# Designing a minibinder for grapevine RGA2

The target is disease resistance protein RGA2 from Vitis vinifera.

Target sequence: MQVVSSAKRALIGIGHLESLHILRIYECENLEFLLQGTQSLTALRSLAIGGCRSLETLAPSMKQLPSLEHLMNFDCEKLNSLDGNREDHVLGLGNLRVLMLRKLPKLEALPMCNLTSLDRLVIRECPQLTERCKKTTGEDWHKISHVSEICIDGVKTPEN

Starting binder: MSIREIIELLKRYFEEAAGGTLTAVGNGEGEIILKTDSPAFREEIEEWDEEFDRFLDEEEEKEE

Computed backbone of the complex, before any changes:
């Protein structure tokens, strides 16, 4: 009871931080999820997460970040999903413009939604995503074929 | 809520969720950095910060 009460108060307090625009979270080793419940960081535009070894997914947190434009994930060895592989829960990525993914060995696929506002995609050292995002032949290519700049392992993907 | 109160709230939240102790730093412009006190990954954190800053700077230039 007391542990739940303390954590709940902290979560309620951060859910409506109108002045927080950029959040960087590095090496929070036991972090398993970013946000719980109904909390939202409605003003957050830029999120960087690195070295969080226990983080397995960003779901459902992506729905709690409605203004997110920039997302970077680095060196999260257990991260296997950005959206929990659920089509009905990925509607909150409509404003995402930049996605950078580096050293994510277990990340299997891009989110199931269309990334309609995405302008730049950088993928490095993500072996499963590299295969899925191969131009025209990759299973996830259709999700990113509109993206202006795609750079995979330091190589820009040509438009034609 | 002041930026200092926001920093302390986020620090408490993530320390409870993740365990351990964190350094929390804000710059007074709506940016907060949370990182472990462990020095083992310091060089990589600086590299991540620089890459993120480059992307943010590039995005600002495109908007102008």
């Amino acid at each position: 009871m007391q542990v739940v009460s303390s954590a709940k108060r902290a979560l309620i307090g951060i859910g409506h931080l109108e002045s927080l625009h950029i959040l960087r979270i590095y090496e929070c080793e036991n972090l398993e999820f970013l946000l719980q419940g109904t909390q939202s960081l409605t003003a957050l535009r830029s999120l960087a997460i690195g070295g969080c070894r226990s983080l397995e997914t960003l779901a459902p947190s992506m729905k709690q970040l409605p203004s997110l434009e920039h997302l970077m994930n680095f060196d999260c060895e257990k991260l296997n999903s950005l959206d929990g592989n659920r089509e009905d829960h990925v509607l909150g990525l409509g404003n995402l413009r930049v996605l950078m993914l580096r050293k994510l060995p277990k990340l299997e696929a891009l989110p199931m939604c269309n990334l309609t506002s995405l302008d730049r995609l950088v993928i490095r050292e993500c072996p499963q995503l590299t295969e899925r995002c191969k131009k025209t032949t990759g299973e996830d290519w259709h999700k990113i074929s509109h993206v202006s700049e795609i750079c995979i392992d330091g190589v820009k993907t040509p438009e034609n | 809520m002041s930026i200092r109160e926001i920093i302390e709230l986020l620090k408490r939240y993530f320390e409870e969720a993740a365990g351990g102790t964190l350094t929390a730093v804000g710059n007074g412009e709506g940016e907060i950095i949370l990182k472990t006190d462990s020095p083992a990954f310091r060089e990589e954190i600086e590299e991540w910060d620089e890459e993120f800053d480059r992307f943010l700077d590039e995005e600002e230039e495109k908007e102008e």

All structures here are computed, and each effect on binding reflects a model's judgment of the interface rather than a measurement.

## Mutant 1

Problem: What does F41→K/W48→Y do to the starting binder?

Solution: It is expected to help, and this mutant becomes the template, the design to beat. On the binder's second helix, Y48 keeps tryptophan's packing against target Y26, G50, G51, F74 and D75 and adds hydrogen bonds to E27 and D75. Its hydroxyl plausibly suits this acidic rim, though K41, still against E27, may contribute.

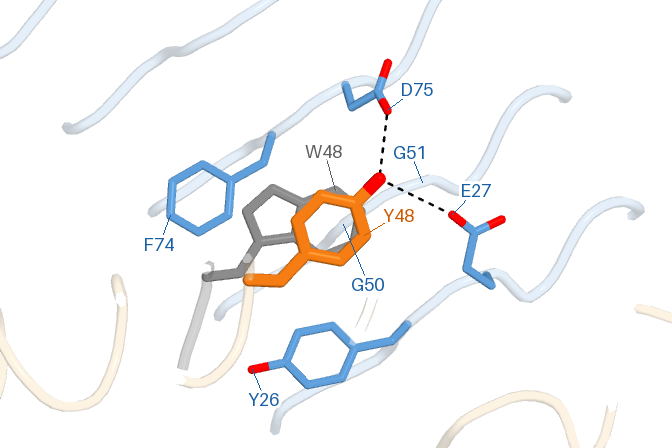
W48→Y near target Y26, E27, F74 and D75, with the old side chain gray, the new one orange and target residues blue. Each close-up shows one of several predicted models, with close polar atoms joined by dashes; the text follows the consensus of the predictions, so the two can differ.

## Mutant 2

Problem: How does E44→Q/I45→P in the second helix fare?

Solution: It is predicted to be neutral, so the template stays. The binder docks differently: position 45 leaves target Y26 and E27 for H70, and Q44 finds no lasting partner. Proline can distort a helix, but the contacts do not explain the tie.

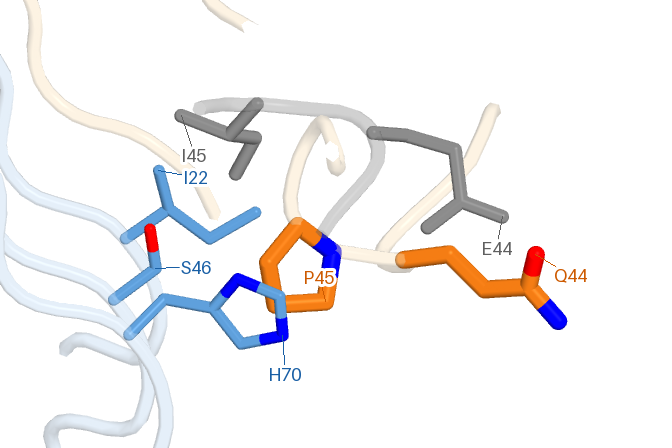
I45→P/E44→Q near target I22, S46 and H70, with the old binder overlaid on the new pose.

## Mutant 3

Problem: What follows from A18→Y/E31→L?

Solution: The mutant is a poorer predicted binder and is dropped. At the first helix's end, A18 nestles against target C28 and L31, whereas tyrosine reaches only N30. On the binder's second strand, leucine gives up the salt bridge to target R24. Either loss could matter.

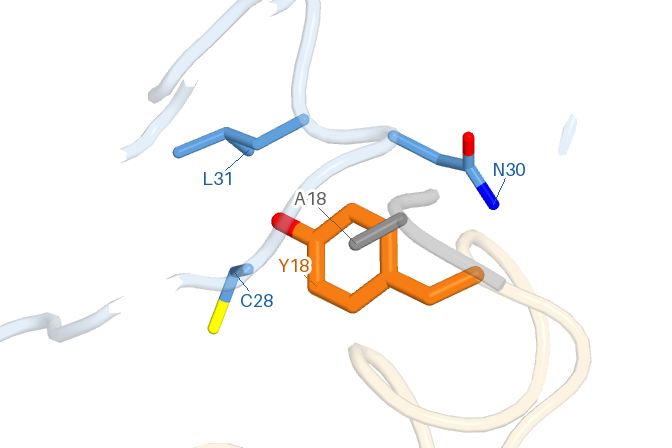
A18→Y beside target C28, N30 and L31.

## Mutant 4

Problem: What about E16→M/A18→I/F52→L, spanning both helices?

Solution: It is expected to hurt badly and is set aside. The model cannot place this binder reliably, so its contacts are unknown. In the template, E16 touches target V3 and V4, A18 touches C28 and L31, and F52 covers I22, R24, A48 and M72.

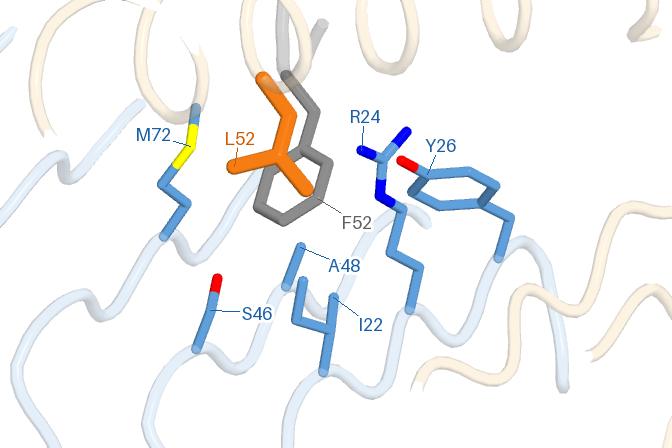
F52→L with target I22, R24, A48 and M72.

## Mutant 5

Problem: How does I3→M/E31→Q compare with the template?

Solution: It is a far better predicted binder and becomes the template. Q31 still lies against target I22 and trades its salt bridge with R24 for a hydrogen bond, suggesting that a polar group there need not be charged. In the first helix, M3 reaches target S19, where isoleucine had no regular partner, so the credit cannot be divided.

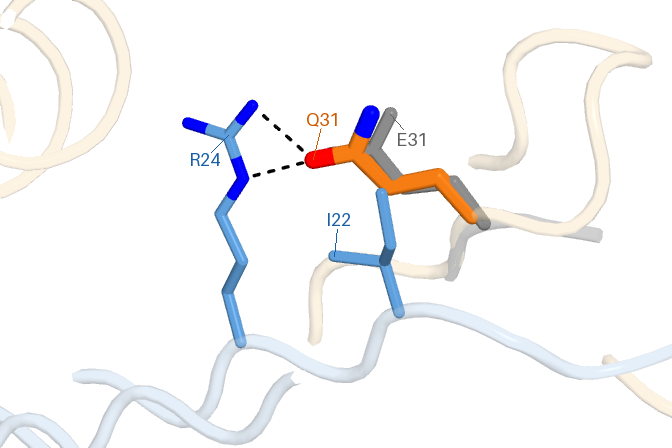
E31→Q beside target I22 and R24.

## Mutant 6

Problem: What is the effect of G30→V/E59→Q?

Solution: The pair is predicted to be strongly deleterious and is discarded. The binder's G30 pairs its backbone with target H21 and I22; valine pairs with I22 and R24 instead, so the strand slips, perhaps to accommodate the branched side chain. Q59 also loses glutamate's salt bridge to target R120.

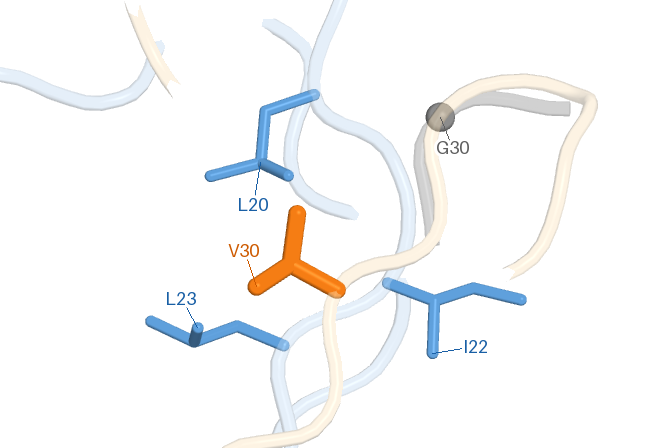
G30→V near target L20, I22 and L23, with the old binder overlaid on the new pose.

## Mutant 7

Problem: What happens with R12→K/F14→L in the first helix?

Solution: Predicted binding falls sharply, and the template stands. The binder's F14 rests on a hydrophobic patch of target I25, L31 and L34, while the smaller leucine touches only L11. K12 also loses arginine's hydrogen bond to target S6.

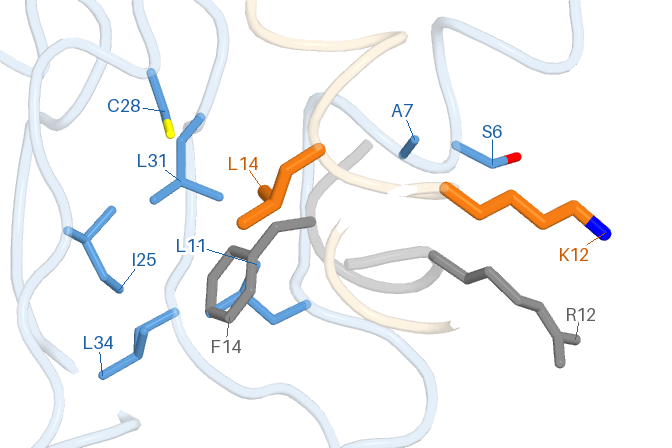
F14→L/R12→K with target S6, L11, I25, L31 and L34.

## Mutant 8

Problem: Where does I32→V/T36→S/E44→R lead?

Solution: It is predicted to be beneficial and becomes the template. V32 and S36 preserve the backbone pairing with the target's strand. Position 44, formerly a glutamate grazing target E27, now forms a salt bridge with it. That charge match is the likeliest explanation, despite target R53 nearby.

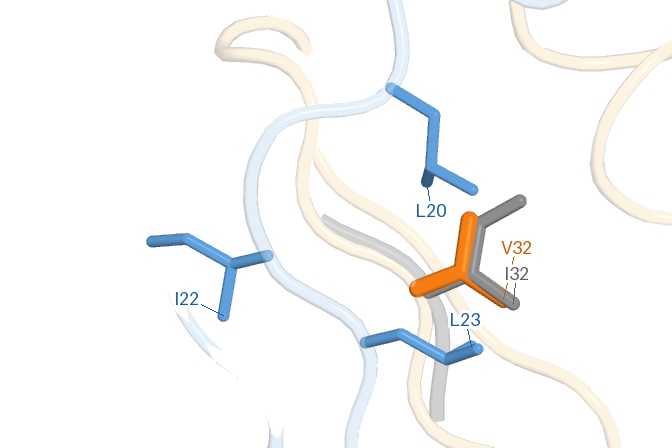
I32→V against target L20, I22 and L23.

## Mutant 9

Problem: How is F14→I/R44→K/E58→R received?

Solution: These replacements are expected to hurt greatly and are not kept. I14 touches target C28 and L31 but loses L23, I25 and L34. K44 bridges to target D75 instead of E27. R58 gains a salt bridge to target E149 but faces R120, glutamate's former partner, with a like charge.

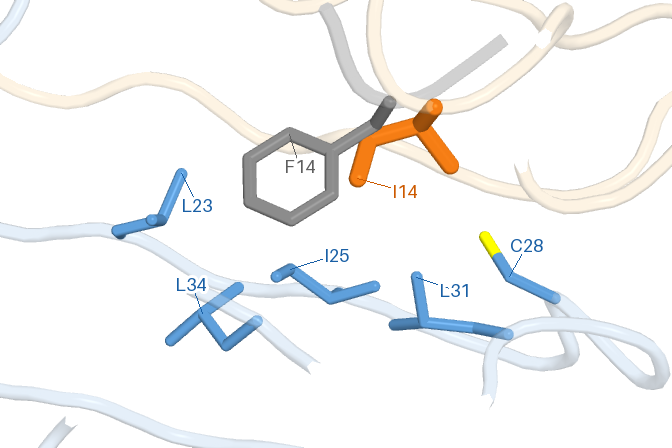
F14→I among target L23, I25, C28, L31 and L34.

## Mutant 10

Problem: What comes of F14→Q/E16→Q/S36→A?

Solution: This is a much poorer predicted binder, so the template remains. In a different pose, Q14 abandons the hydrophobic patch for target L17, Q16 has no stable contact, and the backbone of A36 bonds to target M1 instead of Y26. A polar amide probably substitutes poorly for the anchoring ring.

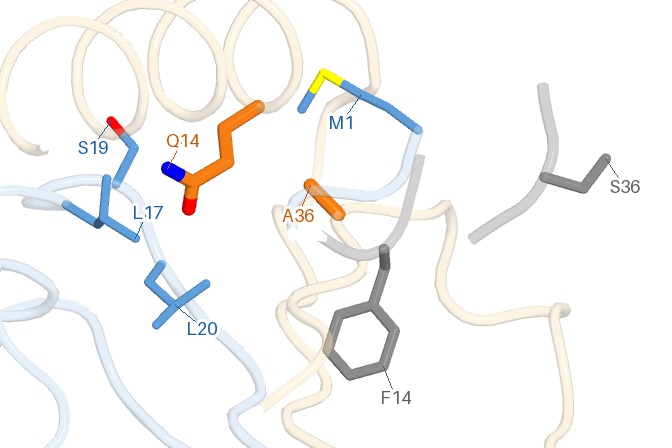
F14→Q/S36→A near target M1, L17, S19 and L20, with the old binder overlaid on the new pose.

## Mutant 11

Problem: What does E29→R/D49→F/F55→A do?

Solution: It is predicted to be deleterious and is dropped. F49 packs broadly but forfeits aspartate's polar bonds to target R24 and Y26. A55 cannot cover target H70, M72, V98 and M100 as phenylalanine does, which may outweigh the new packing. Loop position 29 only brushes target H21 either way.

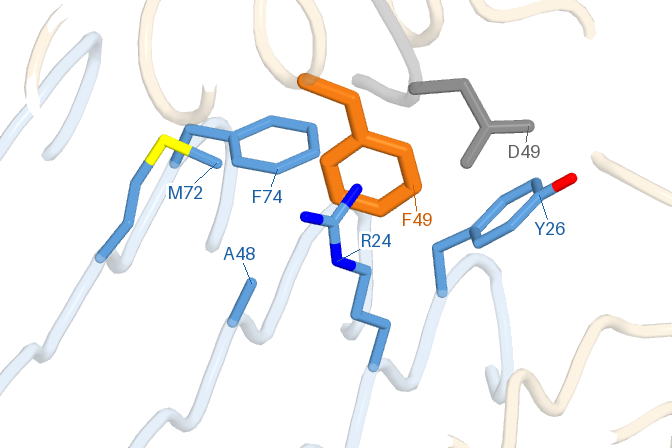
D49→F against target R24, Y26, A48, M72 and F74.

## Mutant 12

Problem: How does Q31→F/F52→Y perform?

Solution: The pair is expected to hurt and is left behind. Like leucine earlier, F31 touches target I22 and R24 but offers the arginine no hydrogen bond. Y52 gains one to target S46 while losing contact with I22.

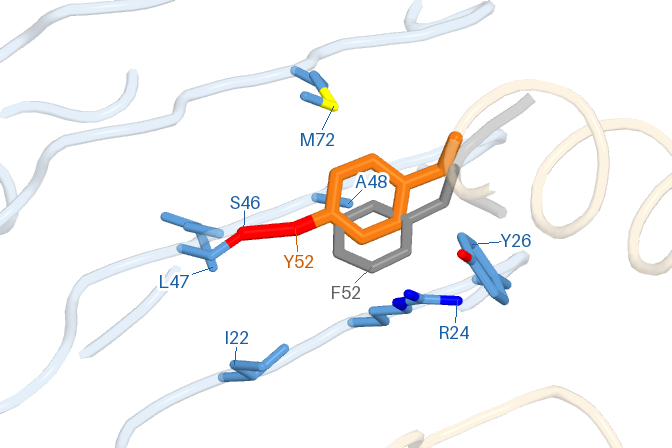
F52→Y among target I22, R24, S46, A48 and M72.

## Mutant 13

Problem: What should we expect from L9→K/L22→F?

Solution: A poorer predicted binder results, and the template holds. The binder's L9 lies against A10 and G13 of the target's helix, a nonpolar surface that lysine only skims, probably because its charge prefers water. In the binder's loop, F22 touches target C28 just as leucine does.

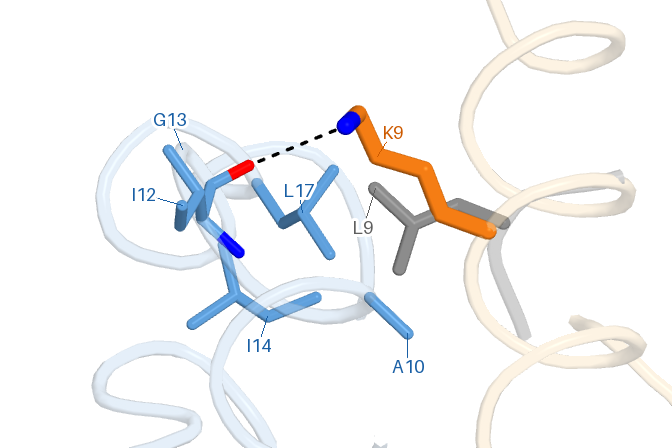
L9→K beside target A10, I12, G13 and I14.

## Mutant 14

Problem: And F14→M/F52→Y?

Solution: The combination is predicted to be deleterious and is not adopted. Flexible M14 reaches target I25 and C28 but loses L23, L31 and L34. Y52 again bonds to target S46, yet in neither pairing does that bond bring a net gain.

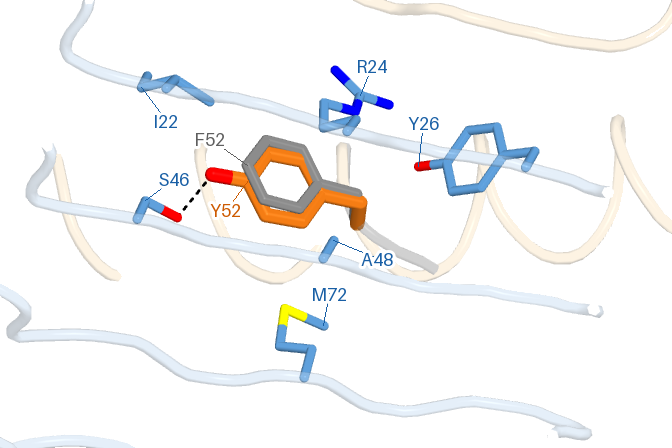
F52→Y with target I22, R24, S46, A48 and M72.

## Mutant 15

Problem: What changes with G30→T/D53→S?

Solution: It is expected to hurt, leaving the template in place. Unlike valine, T30 preserves the pairing with target H21 and I22, so branching alone need not displace the strand. In the second helix, S53 reduces a salt bridge with target R24 to a hydrogen bond, a possible cause.

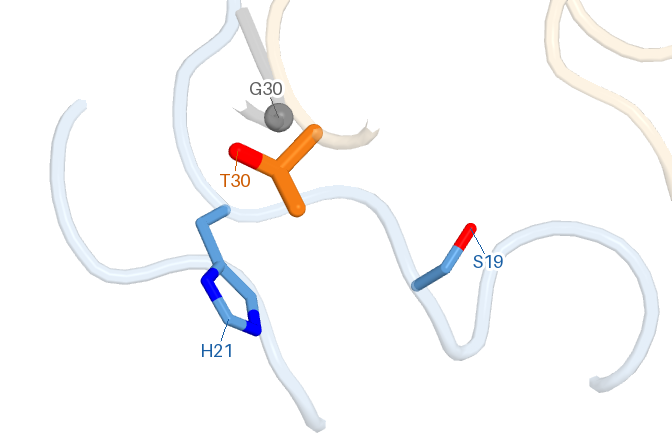
G30→T beside target S19 and H21.

## Mutant 16

Problem: How does G20→Q/D49→S turn out?

Solution: It is a better predicted binder and becomes the template. Where glycine makes no lasting contact, Q20 reaches from its loop to touch target C28 and hydrogen-bond to the backbone of E27 and E29. S49 gives up the salt bridge to target R24 and the contacts with Y26, leaving a backbone hydrogen bond to R24. The loop's new bonds may explain the gain.

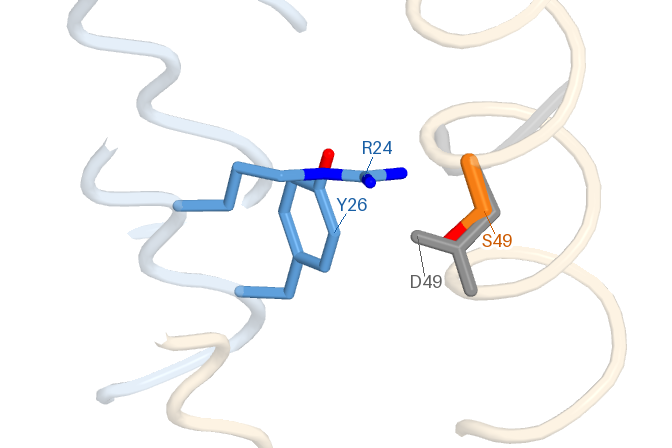
D49→S beside target R24 and Y26.

## Mutant 17

Problem: What is the result of M1→I/Y13→K/F14→K?

Solution: It is predicted to be severely deleterious and is rejected. I1 loses target L17. K13 touches only target V3, giving up tyrosine's packing with A7, L11 and L35 and its bond to the Q36 backbone. K14 leaves the hydrophobic patch, which presumably cannot accommodate a charge.

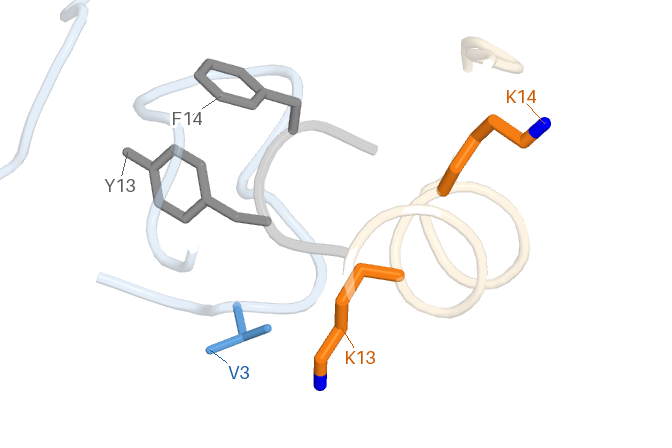
Y13→K/F14→K near target V3, with the old binder overlaid on the new pose.

## What the target wants

Mutant 16 is the best design, a far better predicted binder than the start, with a confidently modelled interface. It combines the replacements of mutants 1, 5, 8 and 16.

Final binder: MSMREIIELLKRYFEEAAGQTLTAVGNGEGQVILKSDSPAKRERIEEYSEEFDRFLDEEEEKEE

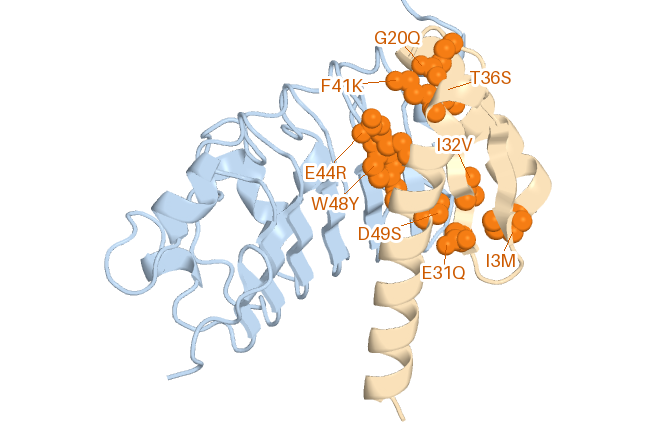
The final complex, with the target pale blue, the binder pale orange and side chains that differ from the start as orange spheres.

Because replacements always come in groups, individual preferences are inferences. On the binder's first helix, the predictions favor L9, Y13 and especially F14 against the target's hydrophobic surface, and a small residue at 18. Every mutant lacking F14 fares worse.

In the binder's middle, they favor Q20 reaching the target's backbone, glycine at 30, polar Q31 beside target R24, and unbroken backbone pairing from positions 30–36 to target H21–Y26.

On the second helix, they favor K41, R44 and Y48 around target E27 and D75, phenylalanines at 52 and 55 over M72, and acids at 53, 58 and 59 facing the target's arginines. Serine suffices at 49.

The predictions argue against shrinking the aromatic anchors, putting charges on nonpolar patches, making position 31 hydrophobic, or shifting the strand out of register.